The target is a putative toxin-antitoxin system toxin component of the PIN family, from unclassified Verrucomicrobiota.

Target sequence, possibly a single domain of the protein: MKVVFDTNIVASACFWRGTPFDCLVAWAQGRCDAVVSPAILAEYHEILEELRLEYPNRKTVQWADALAGSALLVFPSERATGATTDFDDEMILECALAAEADYIITGDKKHLLPLIEYHGTRIITATVFLRLVAG

Starting nanobody, numbered sequentially along the chain: QVQLVESGGGLVQAGGSLRLSCGASGTRIRRYDMGWYRQASGKQRELVASIDTSGSTDYADSVKGRFTISRDNAKNTVYLQMNSLKPEDTAVYYCKAERDLYDISLRYWGQGTQVTVSS

Folding the sequences together gives this model.
């Protein structure tokens, strides 16, 4: 199954050992195929740099670098303008569209989760994703 | 490094108007809920106006109808238009940016700009 990880999942997974971290471990164990685009990789690195300044003494896991080296890279050509009210969510939707992803994994209860799905890609929580890959 | 810098404060007569600006660097404000707060001498800091990432606004009762918050994401700037100013609006005005990322909370404050309303 092909999945796109929203920025909030990757950011949390880098700094804490919670449900988002377990999702990235499942990917690292080969339980799914993660998909990235140049835009969302840039977004991962931008927010992680900002967070490192906010939490300078916290050890982190380099999930963004791992995804950059090992995830499936796609190059979106269709825009998702107006699909949400949040510009940063548009690049997640564009990546999923380009990859024909099965799932988007997000904690965004305000903008992404209310969509339920986008052009055949289901939008789910980290908890739901872990249930899907259990077994 | 994220920085917020307020400008546009000053001395104004009661009934007058001021426009405050908050310029951001080190991040793009379109990702953030933005707000203006004020603190009068000897008082607690209070929310004046907020605008979320979707453009939805909220105002303190004391400023409704007189103040308008707006954002220009392309210029990375948030504004507070203050009309019909009263002496009780005298305070230091602070810009705040906030964003929640699952279990992470980001909060940034500006240094403040003084607004003084004379009678």
């Amino acid at each position: 199954m092909k999945v796109v990880f929203d920025t909030n999942i990757v950011a949390s997974a880098c700094f804490w050992r919670g449900t988002p971290f377990d999702c990235l471990v499942a990917w690292a164990q080969g339980r799914c195929d993660a998909v990235v685009s140049p835009a969302i990789l840039a977004e991962y690195h931008e927010i992680l740099e900002e967070l490192r300044l906010e939490y300078p003494n916290r050890k982190t896991v380099q999930w963004a670098d791992a995804l950059a080296g090992s995830a499936l890279l796609v190059f979106p050509s269709e825009r998702a303008t107006g699909a949400t009210t949040d510009f940063d969510d548009e690049m997640i939707l564009e990546c999923a569209l380009a990859a024909e992803a099965d799932y988007i994994i997000t904690g965004d209860k305000k903008h992404l989760l209310p969509l339920i799905e986008y052009h055949g890609t289901r939008i789910i929580t980290a908890t739901v994703f872990l249930r899907l890959v259990a077994g | 490094q994220v920085q917020l810098v307020e400008s546009g404060g000053g001395l104004v007569q009661a009934g007058g108007s001021l426009r405050l600006s908050c310029g951001a660097s080190g991040t793009r404000i379109r990702r953030y809920d933005m707000g203006w707060y004020r603190q009068a001498s000897g008082k607690q800091r209070e929310l004046v106006a907020s605008i979320d990432t979707s453009g939805s606004t909220d105002y303190a009762d004391s400023v409704k109808g007189r103040f308008t918050i707006s954002r220009d994401n392309a210029k990375n700037t948030v504004y507070l238009q203050m009309n019909s100013l009263k002496p009780e609006d005298t305070a230091v005005y602070y810009c705040k940016a906030e964003r929640d990322l699952y279990d992470i909370s980001l909060r940034y404050w500006g240094q403040g700009t003084q607004v003084t309303v004379s009678s």

All structures here are models, and every effect on binding is a computed estimate that no experiment has tested.

The first variant is Leu106→Met, in the nanobody's CDR3, where the leucine rests against Leu51 and Glu54 on a target helix. Computed binding goes down, and the starting design remains the current lead. The complex cannot be modeled reliably, so the methionine's contacts are unknown. Its flexible, unbranched chain may be harder to hold in place.

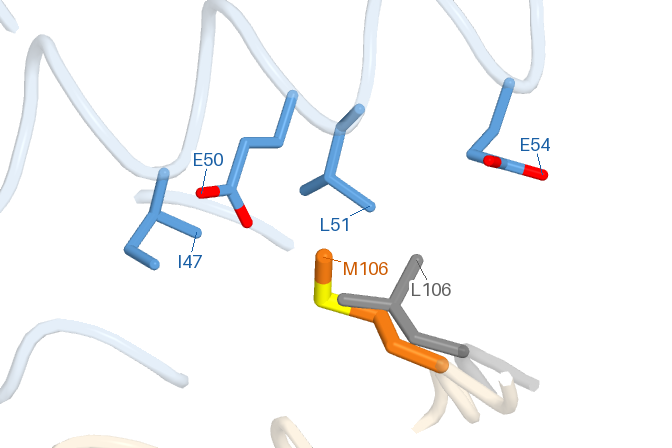
Leu106→Met near target Ile47, Glu50, Leu51 and Glu54, with the old side chain in gray, the new one in orange and target residues in blue. Throughout, dashed lines are the polar contacts of just the one model drawn; the text counts only contacts that most of the models share.

Arg28→Ser alters a CDR1 residue that has no persistent contact with the target. The variant is predicted to bind more weakly, and its placement is uncertain. Direct contacts do not explain this, although the arginine's charge could help at a distance near the target's acidic residues.

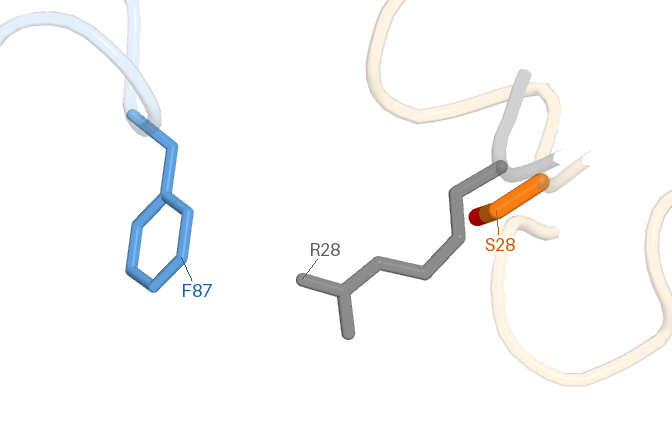
Arg28→Ser, shown with target Phe87.

In CDR2, Ser54→Asp replaces a serine that lies against target Thr85. Computed binding is essentially unchanged, and the mutation is not kept. The aspartate holds the same contact and adds hydrogen bonds to target Thr85 and His111. These may only repay the cost of stripping water from a carboxylate.

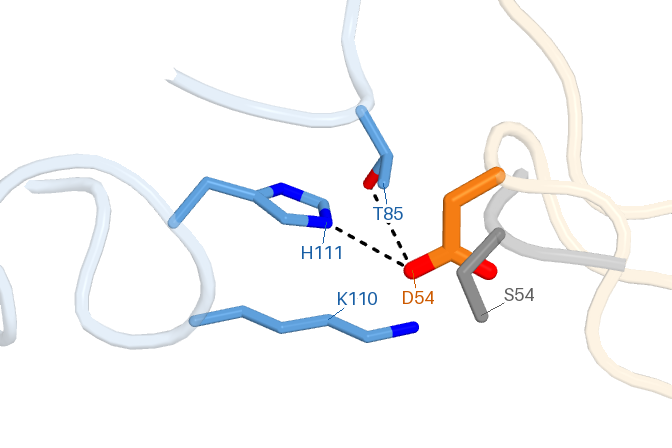
Ser54→Asp beside target Thr85, Lys110 and His111.

Ile104→Phe changes a CDR3 side chain nestled among target Ala11, Trp16, Leu51 and Tyr55. The result is a predicted loss, with no dependable model of the complex. Both residues are hydrophobic, so the likelier problem is shape: a rigid phenyl ring may need more room than this site offers.

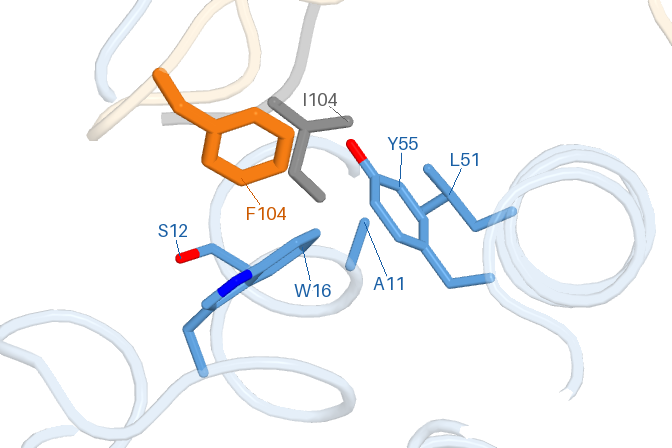
Ile104→Phe among target Ala11, Ser12, Trp16, Leu51 and Tyr55.

Leu106→Tyr returns to the leucine that leans on target Leu51 and Glu54. This mutation is computed to be unfavorable, and the binding geometry is unresolved. A long aromatic side chain may fit poorly against the helix here.

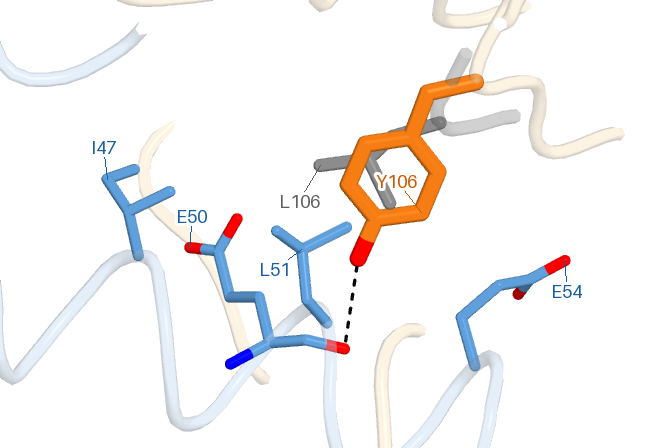
Leu106→Tyr alongside target Ile47, Glu50, Leu51 and Glu54.

Arg30→Trp + Thr53→Asn changes CDR1 and CDR2 together. Arg30 lies against target Phe87 and forms a salt bridge with Asp88, while Thr53 only grazes target Asp86 and His111. Computed binding goes down, and the nanobody has no well-defined position. Giving up the salt bridge is a plausible cause, but the effects of the two mutations cannot be separated.

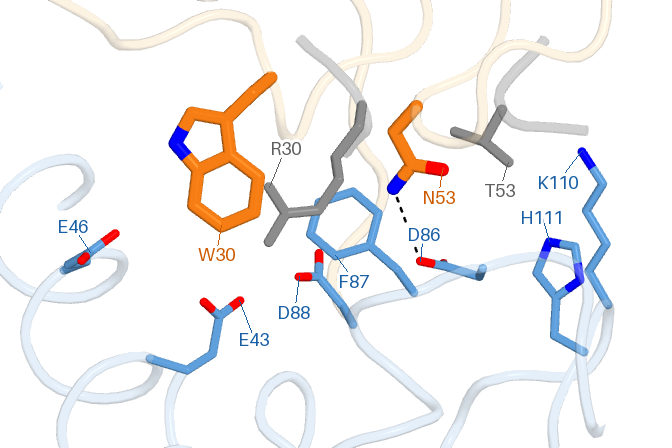
Arg30→Trp + Thr53→Asn, with nearby target residues including Asp86, Phe87, Asp88 and His111.

Leu106→Ile moves the branch point of the side chain that contacts target Leu51 and Glu54. The variant is predicted to bind more tightly and becomes the current lead. Ile106 sits against target Tyr55 instead, and the contacts shift well beyond it. The nanobody's Val2 and Thr27 reach target Glu54, and Arg28 meets Glu50, while Thr27 and Tyr32 lose their hydrogen bonds to Glu50 and Arg31 no longer packs against Asp88. Branching next to the backbone, which leucine, methionine and tyrosine all lack, may help the nanobody settle differently along the helix.

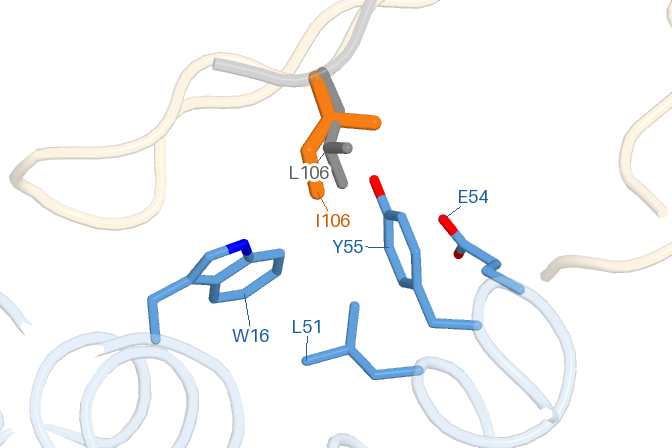
Leu106→Ile near target Trp16, Leu51, Glu54 and Tyr55, with the earlier binder superimposed on the variant's pose.

Arg31→Pro removes a CDR1 arginine that now forms salt bridges with target Glu43, Glu46 and Glu50 and lies along Ile47 and Glu50. The predicted loss is large, and no trustworthy pose emerges. Proline has no charge, has little reach toward the helix and restricts the backbone, and any of these could contribute.

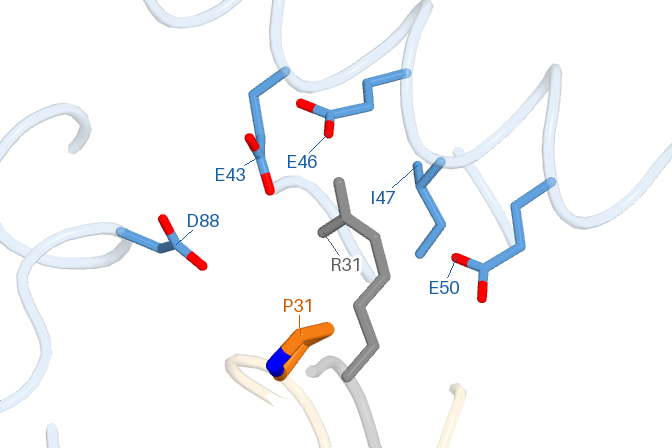
Arg31→Pro, shown with target Glu43, Glu46, Ile47, Glu50 and Asp88.

Arg99→Tyr changes a CDR3 residue whose only steady partner in the current lead is target Ile47. Computed binding stays about level, so the arginine is retained. The tyrosine also rests on Ile47. Elsewhere, the nanobody's Val2 and Thr27 slide from target Glu54 back to Glu50, Arg28 leaves Glu50, and Gln1 hydrogen bonds to the backbone of target Leu53. In this setting, a ring seems to supply nonpolar contact about as well as the arginine's aliphatic stem.

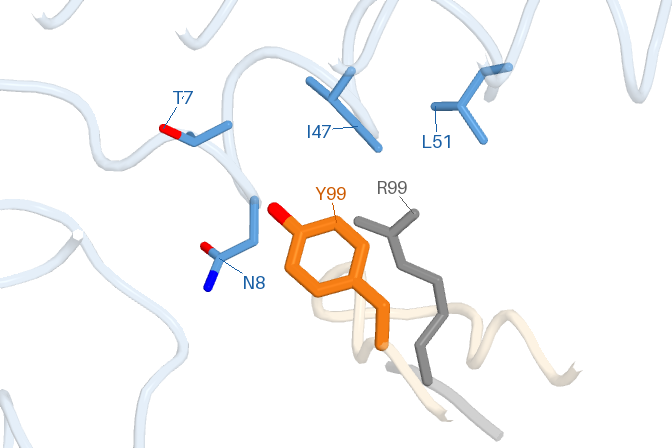
Arg99→Tyr near target Thr7, Asn8, Ile47 and Leu51.

Thr53→Arg + Asp103→Pro replaces a CDR2 threonine that just brushes target Asp86 and a CDR3 aspartate that hydrogen bonds to both the side chain and backbone of target Thr19. The pair is computed to be strongly unfavorable, and the complex is poorly defined. Proline cannot reproduce the aspartate's side-chain hydrogen bonding and may distort the loop, though the arginine could also be responsible.

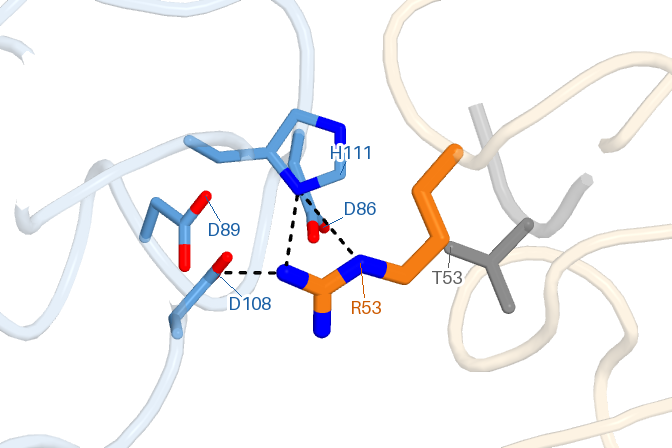
Thr53→Arg, one of the paired mutations, near target Asp86, Asp89, Asp108 and His111.

Arg31→Ile + Ile104→Pro changes the arginine that pairs with target Glu43, Glu46 and Glu50, along with the isoleucine that now contacts only target Trp16. Computed binding goes up, and both mutations enter the current lead.

Ile31 packs against target Ile47, Glu50 and Leu51, and Pro104 stays on Trp16. The nanobody's Arg30 trades its salt bridges with target Glu43 and Asp88 for one with Glu50. In CDR3, the backbone of Asp103 gains a hydrogen bond to target Ser12, while Leu101 leaves target Leu51. Isoleucine may cover the helix's nonpolar patch in a way that proline at 31 could not, while the compact Pro104 may stiffen CDR3. Neither mutation is tried alone, so the credit belongs to the pair.

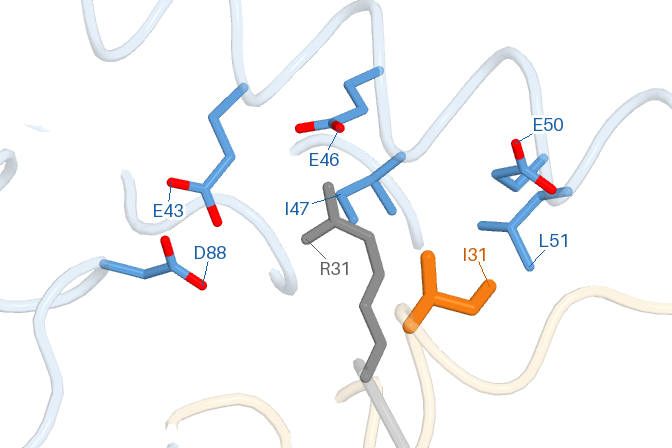
Arg31→Ile, one of the paired mutations, with target Glu43, Glu46, Ile47, Glu50, Leu51 and Asp88.

Tyr108→His, at the end of CDR3, replaces a ring that lies against target Glu54 and hydrogen bonds to both Glu54 and Tyr55. This brings a predicted gain, and the variant takes over as the current lead. Histidine keeps only the hydrogen bond to Glu54, and the backbone of the nanobody's Leu101 loses its bond to target Ser12. The contacts therefore do not account for the gain, although a smaller, more polar ring may sit more comfortably beside the carboxylate.

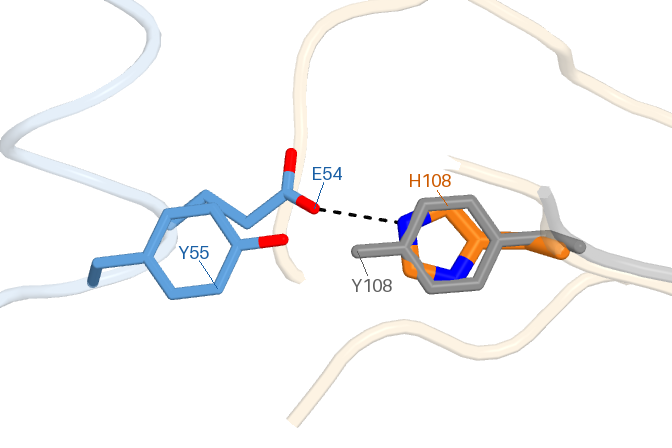
Tyr108→His next to target Glu54 and Tyr55.

Ile106→Leu restores the starting residue in place of the isoleucine that rests on target Tyr55. Computed binding goes down sharply, and the isoleucine stays. Leucine makes only glancing contact with target Trp16 and Tyr55, and a new contact between the nanobody's Thr27 and target Glu54 does not compensate. The two side chains are isomers, so the preference for isoleucine in both backgrounds points to shape rather than size.

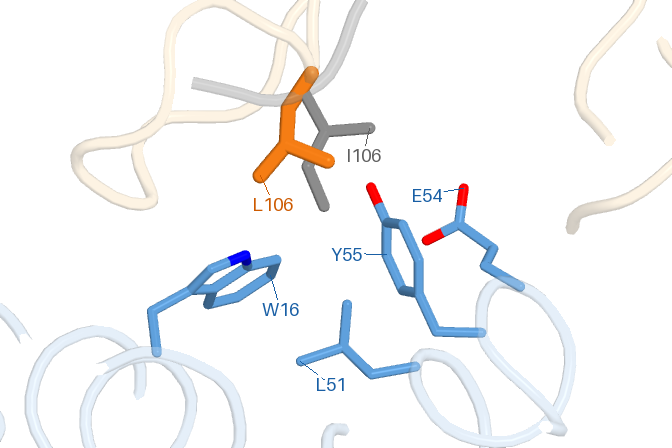
Ile106→Leu near target Trp16, Leu51, Glu54 and Tyr55.

Tyr32→Asn shortens a CDR1 side chain that now hydrogen bonds to target Glu54. The variant is predicted to bind much more weakly and is set aside. Asn32 makes no lasting contact. In CDR3, Arg99 and Asp100 lose their hydrogen bonds to target Asn8, and Arg99 also leaves Ile47, while CDR2 picks up contacts with target Asp86, Lys110 and His111. The tyrosine probably both reaches the helix and helps hold the neighboring loop in position.

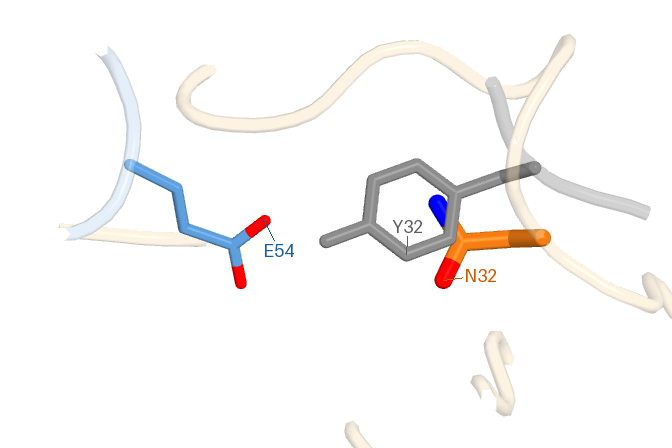
Tyr32→Asn, shown with target Glu54.

In Thr53→Arg + Arg99→Tyr, the threonine is only marginally in contact with target Asp88, whereas the arginine now hydrogen bonds to target Asn8 as well as resting on Ile47. The outcome is a large predicted loss, and neither mutation is kept. Arg53 forms a salt bridge with Asp88, and Tyr99 lies against target Ile47 and Leu51. However, the hydrogen bonds to Asn8 from residue 99 and from the backbone of the nanobody's Asp100 disappear, and the new contacts apparently cannot make up for them.

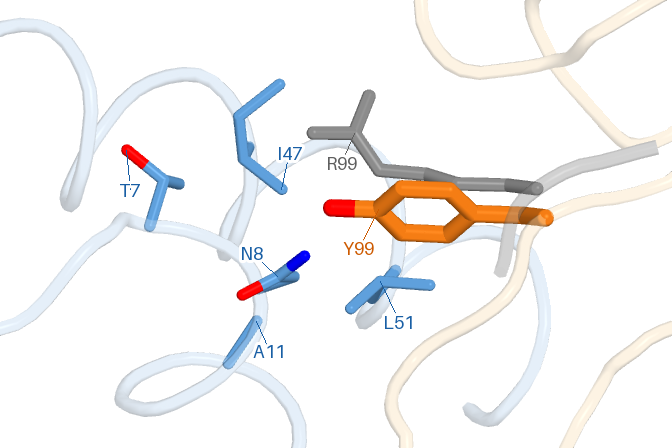
Arg99→Tyr, one of the paired mutations, near target Thr7, Asn8, Ala11, Ile47 and Leu51.

Arg99→Tyr alone replaces the same arginine, with its contacts to target Asn8 and Ile47, and leaves Thr53 in place. Computed binding goes down steeply. Tyrosine again packs against Ile47 and Leu51, the nanobody's Ser54 meets target Asp86, and the same hydrogen bonds to Asn8 are lost. This mutation is thus enough to produce a large predicted loss without Arg53. It was neutral when Arg99 merely touched Ile47, which suggests that the arginine's value now lies in engaging Asn8.

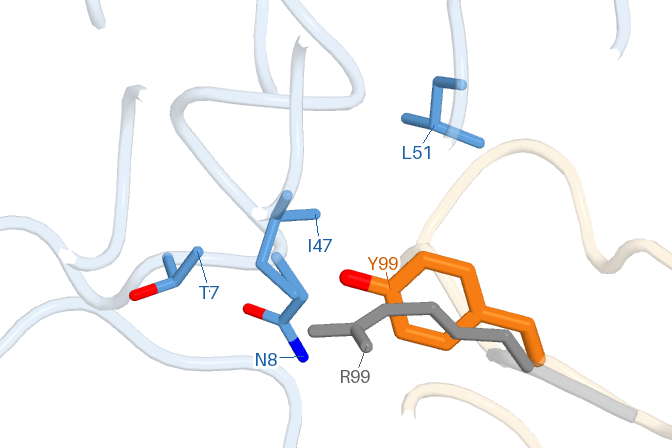
Arg99→Tyr with target Thr7, Asn8, Ile47 and Leu51.

Asp100→Ser changes a CDR3 residue that hydrogen bonds to target Asn8 through its backbone. The mutation is computed to be highly unfavorable and is dropped. Ser100 only skims Asn8, while the nanobody's Asp103 gains contacts with target Pro20 and the backbone of Thr19. Serine has the same backbone atoms, so the aspartate side chain probably acts indirectly, by maintaining the loop shape that presents them.

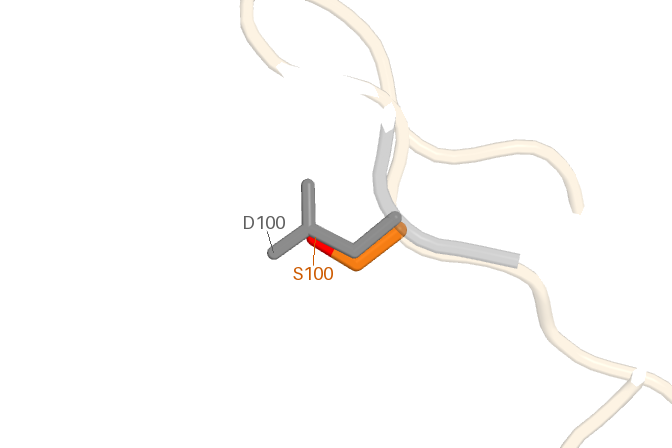
Asp100→Ser, with no target residue near enough to be drawn.

Tyr102→Gly removes a CDR3 ring that sits among target Ile9, Thr19, Pro20, Gly107, Thr125 and Ala126 and hydrogen bonds to the side chain and backbone of Thr127. The variant is predicted to bind more weakly, so the tyrosine is retained. Glycine has no stable contact, although the nanobody's Asp103 gains a hydrogen bond to the backbone of target Thr19. An emptied pocket and a more flexible loop are the likely reasons.

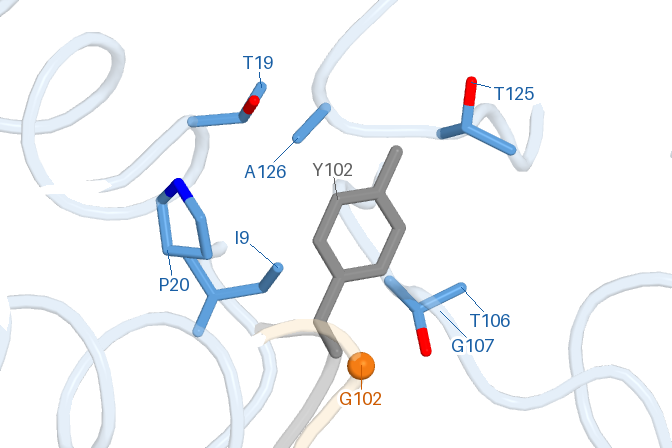
Tyr102→Gly among target Ile9, Thr19, Pro20, Thr106, Gly107, Thr125 and Ala126.

The best design overall carries Arg31→Ile + Ile104→Pro + Leu106→Ile + Tyr108→His. It is predicted to bind much more tightly than the starting nanobody, and its modeled interface is of moderate confidence.

Its sequence is: QVQLVESGGGLVQAGGSLRLSCGASGTRIRIYDMGWYRQASGKQRELVASIDTSGSTDYADSVKGRFTISRDNAKNTVYLQMNSLKPEDTAVYYCKAERDLYDPSIRHWGQGTQVTVSS

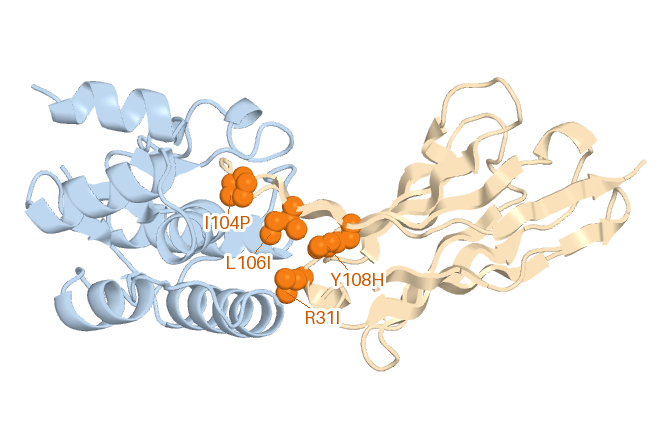
The whole final complex, with the target in pale blue, the nanobody in pale orange and the side chains that differ from the start as orange spheres.

The predictions favor a binder that matches the mixed character of the target helix running from Glu46 to Glu54. Its acidic side chains take charged or polar partners from the nanobody: Arg30 for Glu46 and Glu50, and hydrogen-bond donors at Thr27, Tyr32 and His108 for Glu54, with Arg28 also lying against Glu50. Its nonpolar Ile47 and Leu51 are covered by the nanobody's Ile31, favored in combination with a compact Pro104 against target Trp16. Next to the helix, target Tyr55 is best served by the β-branched isoleucine at nanobody position 106.

The rest of the modeled interface depends on CDR3. The predictions favor keeping Arg99 and Asp100 to hold the hydrogen bonds to target Asn8, and Tyr102 to fill the pocket between target Ile9, Pro20 and Thr127, while the nanobody's Leu101 and Asp103 meet target Ser12. They disfavor phenylalanine at nanobody position 104, methionine, tyrosine or leucine at 106, proline at 31, and shorter side chains at 28, 32, 100 or 102. Added polar contacts from CDR2 bring no predicted gain in the variants tried, so preserving the fit of CDR1 and CDR3 appears to matter more.